Interviewer: The target is UPF0122 protein GCWU0000282_000305, from Lachnospiraceae.

Target sequence: MEKKADILDERLRISELFDYYGVLLKEGQSKLLEAYILEDLSLSEIAETEGISRQGVHDNLKRSIKQLEEFDNKLGLIKKSEEISQIADMIGKTISTCKDESLKENVLIDLVKLENIF

Starting minibinder: SPVSNRALRKVLALLKESERRWDMFDEFVETGDPRVEEAAAEAIHAADPGLTMPEIHGALQRHRRPARQ

In silico complex, binder last:
Amino acid sequence: MEKKADILDERLRISELFDYYGVLLKEGQSKLLEAYILEDLSLSEIAETEGISRQGVHDNLKRSIKQLEEFDNKLGLIKKSEEISQIADMIGKTISTCKDESLKENVLIDLVKLENIF
Amino acid sequence: SPVSNRALRKVLALLKESERRWDMFDEFVETGDPRVEEAAAEAIHAADPGLTMPEIHGALQRHRRPARQ
């Protein structure tokens, strides 16, 4: 259980970094990382598709992830998004007792939009 | 692939927060049984009604995928 959760946490962390900062990577780096994250391709499958060594893929992905981490160290968008999500959850709980169902629905829709702005 | 990182994060947090929900997820990972998936999704939705059922199902399916090395 704990090791599986750690693997899922790491995959999510890399996916979030890519979602925020992938546009800042060089196209070749972005392509490999997208294949790894979104298409769930193994290093060997990516290497075969791209015509490079498995070690070359590994090294490229490692450098790309490090660059994404550096971007987040400077910009902090992941932390800001978490803070927005926490506030949205608090607002959702506050409105949950509202008897006006139309108002409640509209607020909940807007909270989803706010949480997905990035 | 259409499930947002926000939904993925929220669902994973709710799975980790409850041993019962984690056990349902673990059974879904092992079996792929849609009845187990639905039970897990309903438990997650009860804990966070702000998530839609399609978001929850998408997150469960995505978190089920094995790591590829």

Designer: Every structure and effect here is a prediction, and none rests on binding measurements.

Interviewer: What does N5Y do in the binder's first helix?

Designer: Predicted stability is essentially unchanged, so the starting design stays. Asparagine already hydrogen-bonds to target S15 and lies against E16. Tyrosine adds contact with target L12 and a hydrogen bond to D19, but loses the bond to S15's backbone.

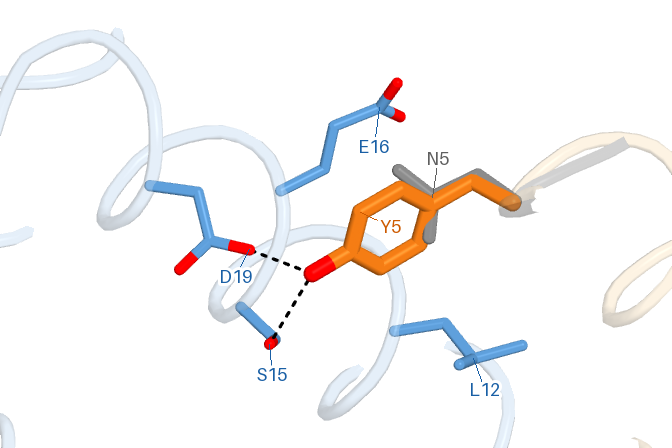
N5Y beside target L12, S15, E16 and D19, with the old side chain gray, the new orange and target residues blue. These views use one predicted model apiece and draw its polar contacts as dashes; the text goes by what most predictions agree on, which may be fewer bonds.

Interviewer: What about S4N with L8V?

Designer: The pair is predicted to destabilize the complex and is dropped. Binder S4, in a loop, has no consistent contact, while binder L8 rests on target L12. Valine may be too short, but the variant has no reliable pose and neither mutation is isolated.

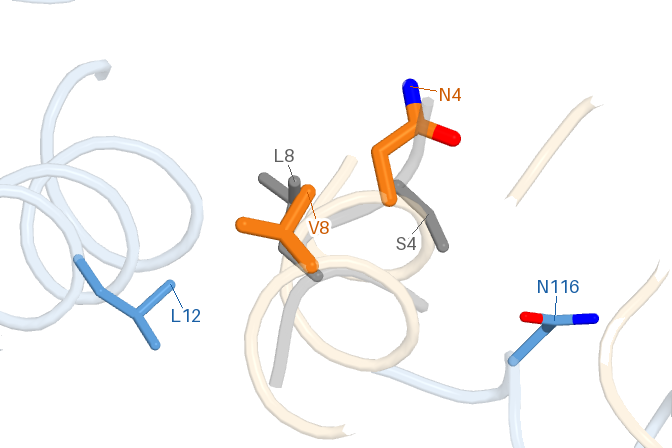
S4N and L8V with target L12 and N116.

Interviewer: And N5Y together with H63F, in the fourth helix?

Designer: This is predicted to stabilize the complex and becomes the best design so far. The binder shifts, and Y5 hydrogen-bonds to target D19 and S15, including S15's backbone. Where histidine touches target L8, phenylalanine covers both L8 and L12. Since N5Y alone is neutral, the nonpolar ring meeting those leucines probably makes the difference.

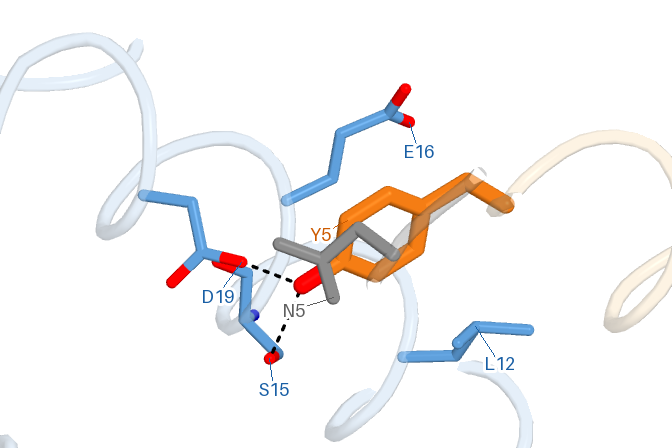
N5Y with target L12, S15, E16 and D19.

Interviewer: How do R6H and W22L fare?

Designer: They are predicted to destabilize the complex greatly and are discarded. Binder R6 forms a salt bridge with target D89, and W22, in the second helix, lies across target M1, K4 and A5. Losing either the charge or the broad ring could matter, and the variant's placement is too uncertain to tell.

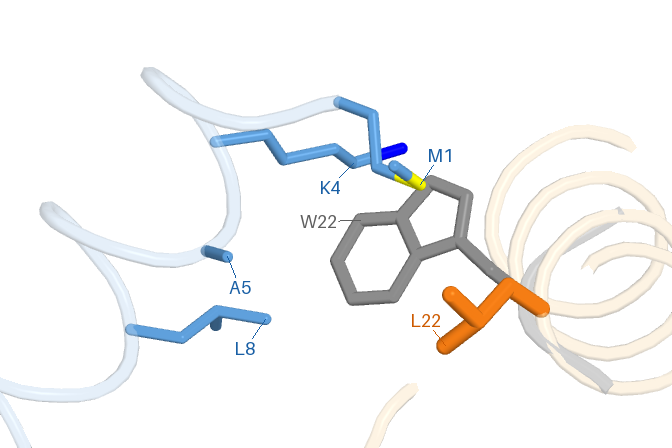
W22L with target M1, K4, A5 and L8.

Interviewer: What happens with L8K?

Designer: It is predicted to destabilize the complex, so leucine stays. Lysine still touches target L12, but presumably brings an unwelcome charge to a greasy patch. Binder R62 also trades its hydrogen bond to target S15 for one to I37's backbone.

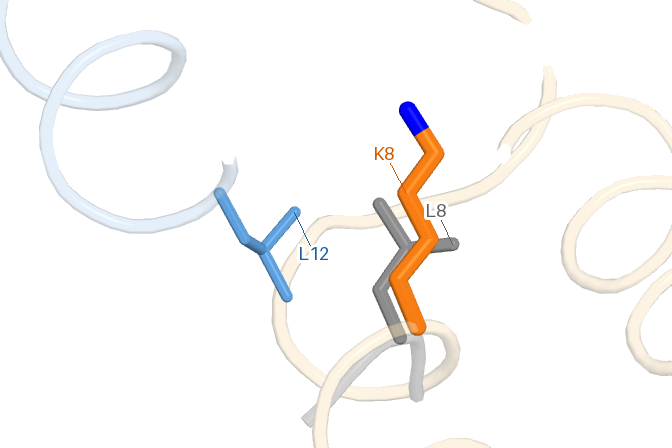
L8K with target L12.

Interviewer: And P66I, in the fourth helix?

Designer: Predicted stability hardly moves, and proline stays. It only grazes the target, whereas isoleucine settles against target L8 and R11. Binder R62 gains a salt bridge to target D40, but Y5 loses contact with target L12 and a hydrogen bond to S15, perhaps cancelling the gains.

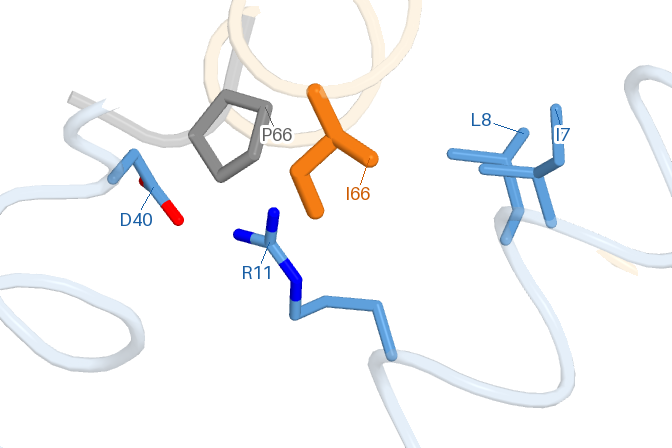
P66I with target I7, L8, R11 and D40.

Interviewer: What about V29A with F63H?

Designer: Together they are predicted to destabilize the complex, so neither is kept. Binder position 29 only brushes target K4 either way. Histidine at 63 keeps target L12 but loses L8, the likelier cause, though V29A may contribute.

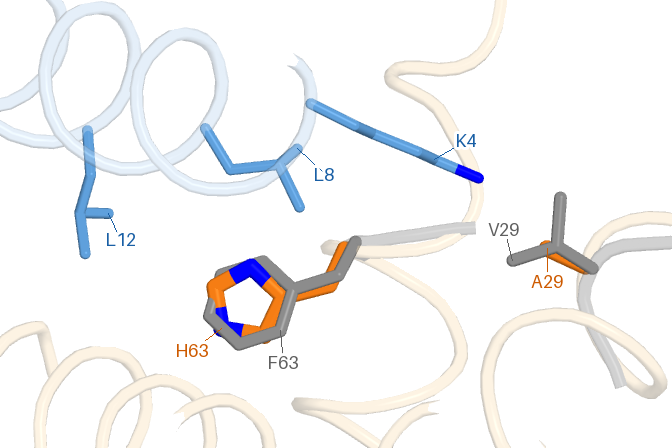
V29A and F63H with target K4, L8 and L12.

Interviewer: And F63E?

Designer: Glutamate is predicted to destabilize the complex severely, so F63 remains. No dependable pose emerges, but replacing the ring on target L8 and L12 with a charge plausibly spoils a hydrophobic contact.

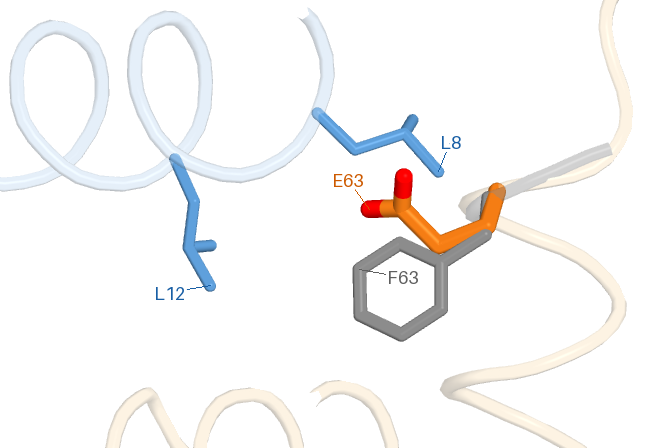
F63E with target L8 and L12.

Interviewer: What does the neighboring R62W do?

Designer: It is predicted to stabilize the complex, giving a new best design so far. Arginine offers a hydrogen bond to target S15, while tryptophan spreads over R11, L12 and S15. That likely buries more surface and removes a positive charge near R11. Binder R9 also gains contact with target L12 and a salt bridge to E82.

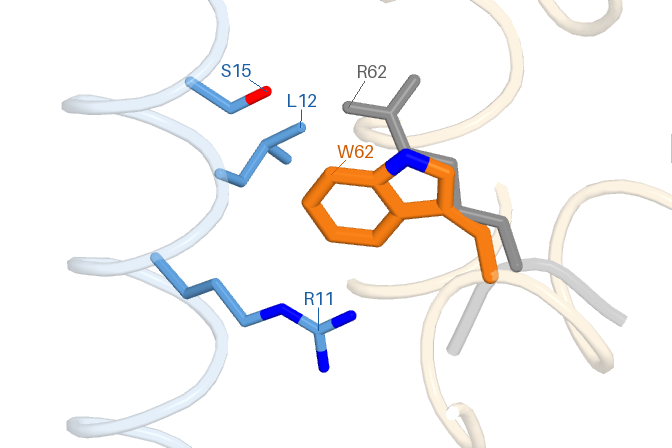
R62W with target R11, L12 and S15.

Interviewer: And R6W, in the first helix?

Designer: This variant is predicted to destabilize the complex and is set aside. Arginine touches target S85 and pairs with D89, whereas tryptophan finds no lasting contact. Binder R9 also loses its bridge to target E82. This acidic area seems to prefer positive charge to bulk.

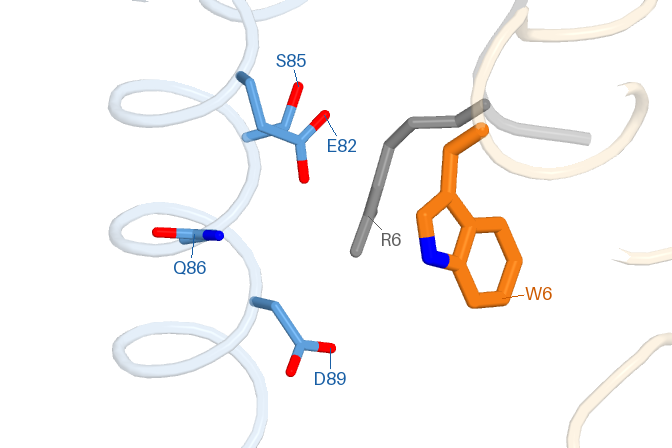
R6W with target E82, S85, Q86 and D89.

Interviewer: How about L8M with F25Y?

Designer: The complex is predicted to be about as stable as before, and neither is adopted. Methionine keeps the contact with target L12, and tyrosine, in the second helix, keeps the one with target L8. Elsewhere, binder F63 regains contact with target L12, while R9 lets go of it and of E82.

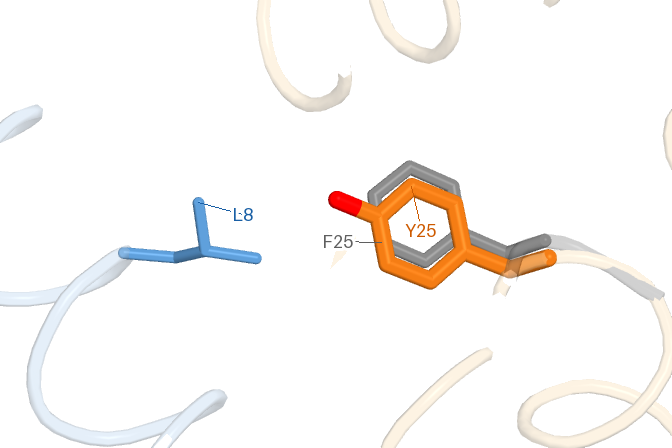
F25Y with target L8.

Interviewer: And W22Q with R68Y?

Designer: They are predicted to destabilize the complex sharply and are not carried forward. Binder R68 has no persistent contact to lose, so I suspect the removal of W22 from target M1, K4 and A5. Without a trustworthy pose or separate variants, that remains an inference.

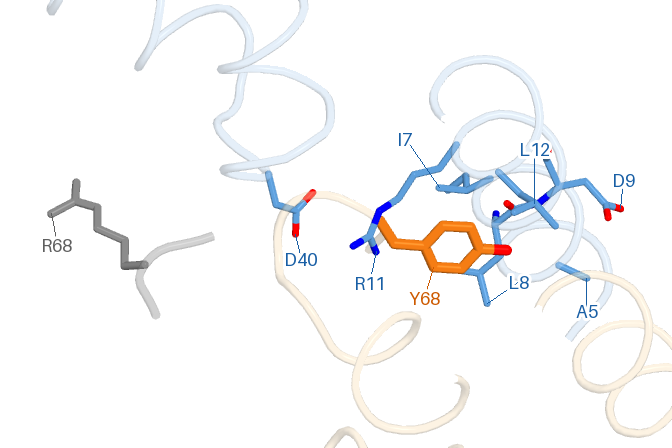
R68Y with target L8, R11, L12 and D40.

Interviewer: What does R9I do in the first helix?

Designer: It is predicted to destabilize the complex greatly, so arginine stays. Isoleucine preserves the contact with target L12 but cannot form arginine's salt bridges to E16 and E82.

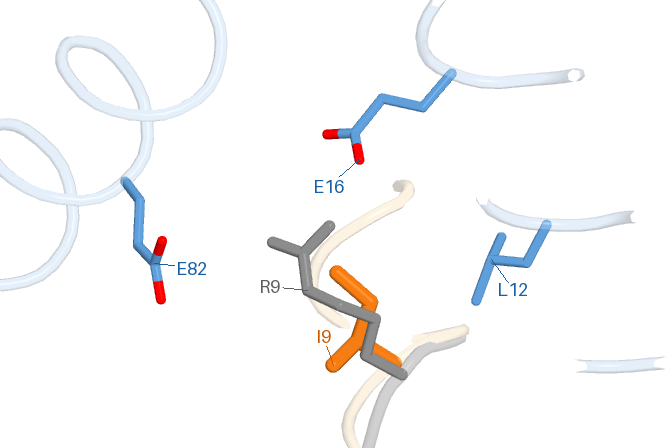
R9I with target L12, E16 and E82.

Interviewer: And R9M?

Designer: Methionine is also predicted to destabilize the complex greatly and is dropped. It reaches target L12, but both bridges vanish, as does a hydrogen bond from binder Y5 to target S15. Since a long, flexible side chain is no substitute, charge seems to be what counts.

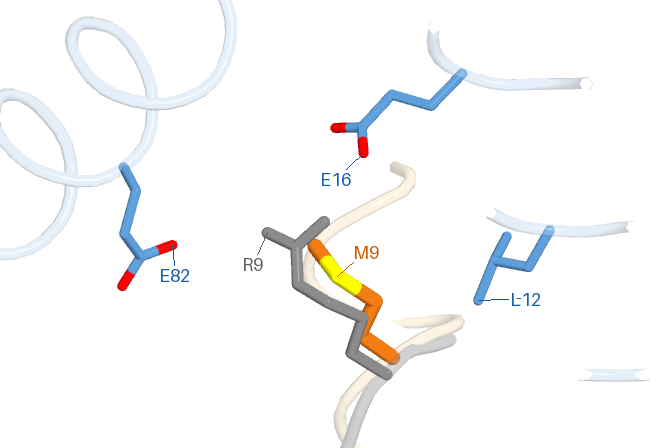
R9M with target L12, E16 and E82.

Interviewer: What about Y5A?

Designer: Alanine is predicted to destabilize the complex markedly, so Y5 stays. Tyrosine spans target L12, S15, E16 and D19, hydrogen-bonding to S15 and D19, while alanine touches only E16. Binder R6 also loses target S85 and D89. The position apparently needs reach and hydrogen bonding, both of which the original asparagine offers in part.

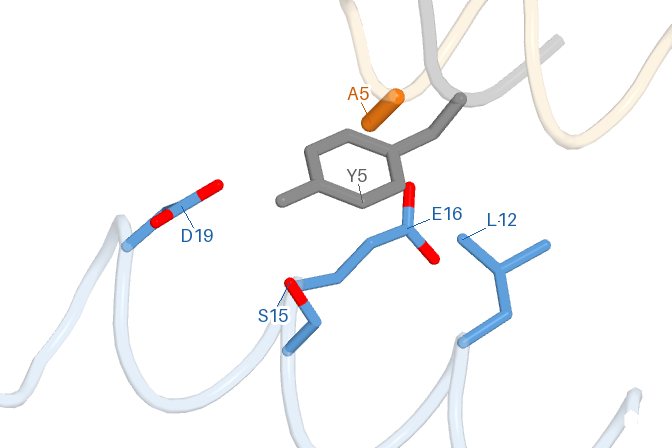
Y5A with target L12, S15, E16 and D19.

Interviewer: And P66V?

Designer: Valine is predicted to stabilize the complex, making this the best design so far. Proline skims target E39 and D40, whereas valine nestles against target L8 and R11. Binder Q69 gains hydrogen bonds to target R11 and Y36's backbone, though Y5 loses one to S15. Isoleucine reaches the same two residues without benefit, but in a design lacking W62, so size may not explain the difference.

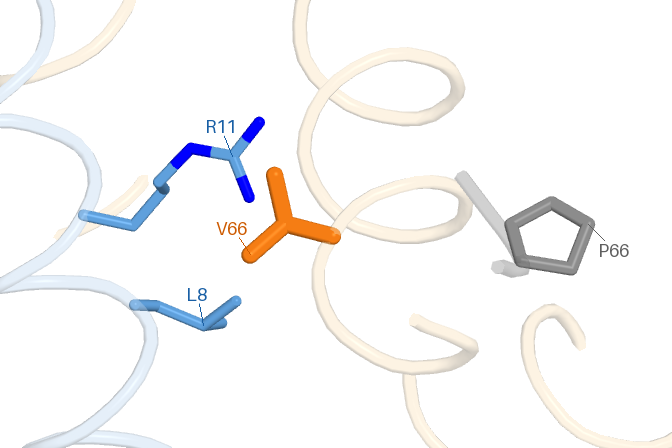
P66V with target L8 and R11.

Interviewer: What about L12A with K16L, in the first helix?

Designer: The pair is predicted to destabilize the complex heavily and is discarded. Binder L12 rests on target L8 and D9, while K16 touches target A5 and forms a salt bridge with D9. The mutations remove bulk and charge together, and no convincing pose remains, so their effects cannot be separated.

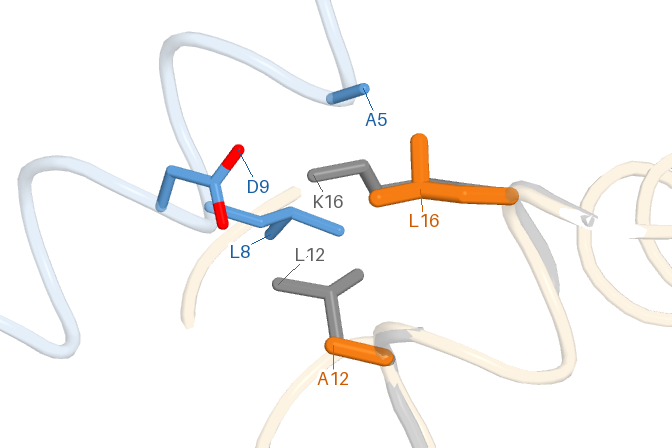
L12A and K16L with target A5, L8 and D9.

Interviewer: Which design is best overall?

Designer: The one carrying N5Y, R62W, H63F and P66V. Its modelled interface is confident, and its complex is predicted to be far more stable than the starting one.

Final sequence: SPVSYRALRKVLALLKESERRWDMFDEFVETGDPRVEEAAAEAIHAADPGLTMPEIHGALQWFRRVARQ

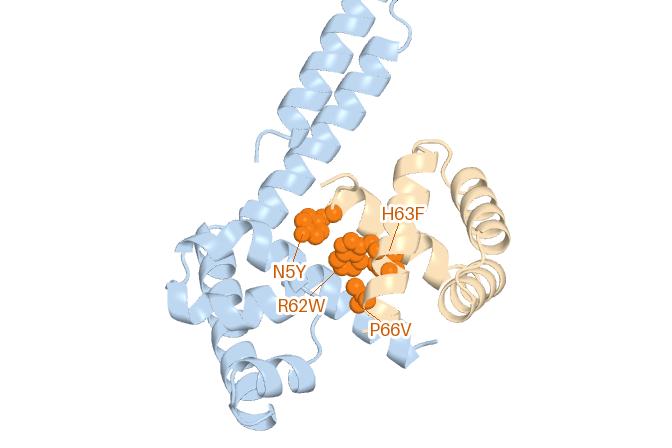
The whole final complex, with the target pale blue, the binder pale orange and side chains that differ from the start as orange spheres.

Interviewer: What does this target want from a binder?

Designer: The predictions favor nonpolar cover over target L8 and L12 and alongside R11. The binder supplies it with aromatic rings at 25, 62 and 63, leucines at 8 and 12, and valine at 66. Methionine at 8 with tyrosine at 25 appears tolerated.

Around that patch, they favor positive side chains facing target acids: binder R9 toward E16 and E82, and R6 toward E82, D89 and E115. Binder position 5 suits a hydrogen-bonding side chain that reaches target S15, such as tyrosine. Binder W22, over the target's N-terminal end, and K16, paired with target D9, look worth keeping, though they and binder L12 change only in paired mutations.

The predictions argue against charges at binder positions 8 and 63, hydrophobic replacements for R6 or R9, and trimming position 5 to alanine.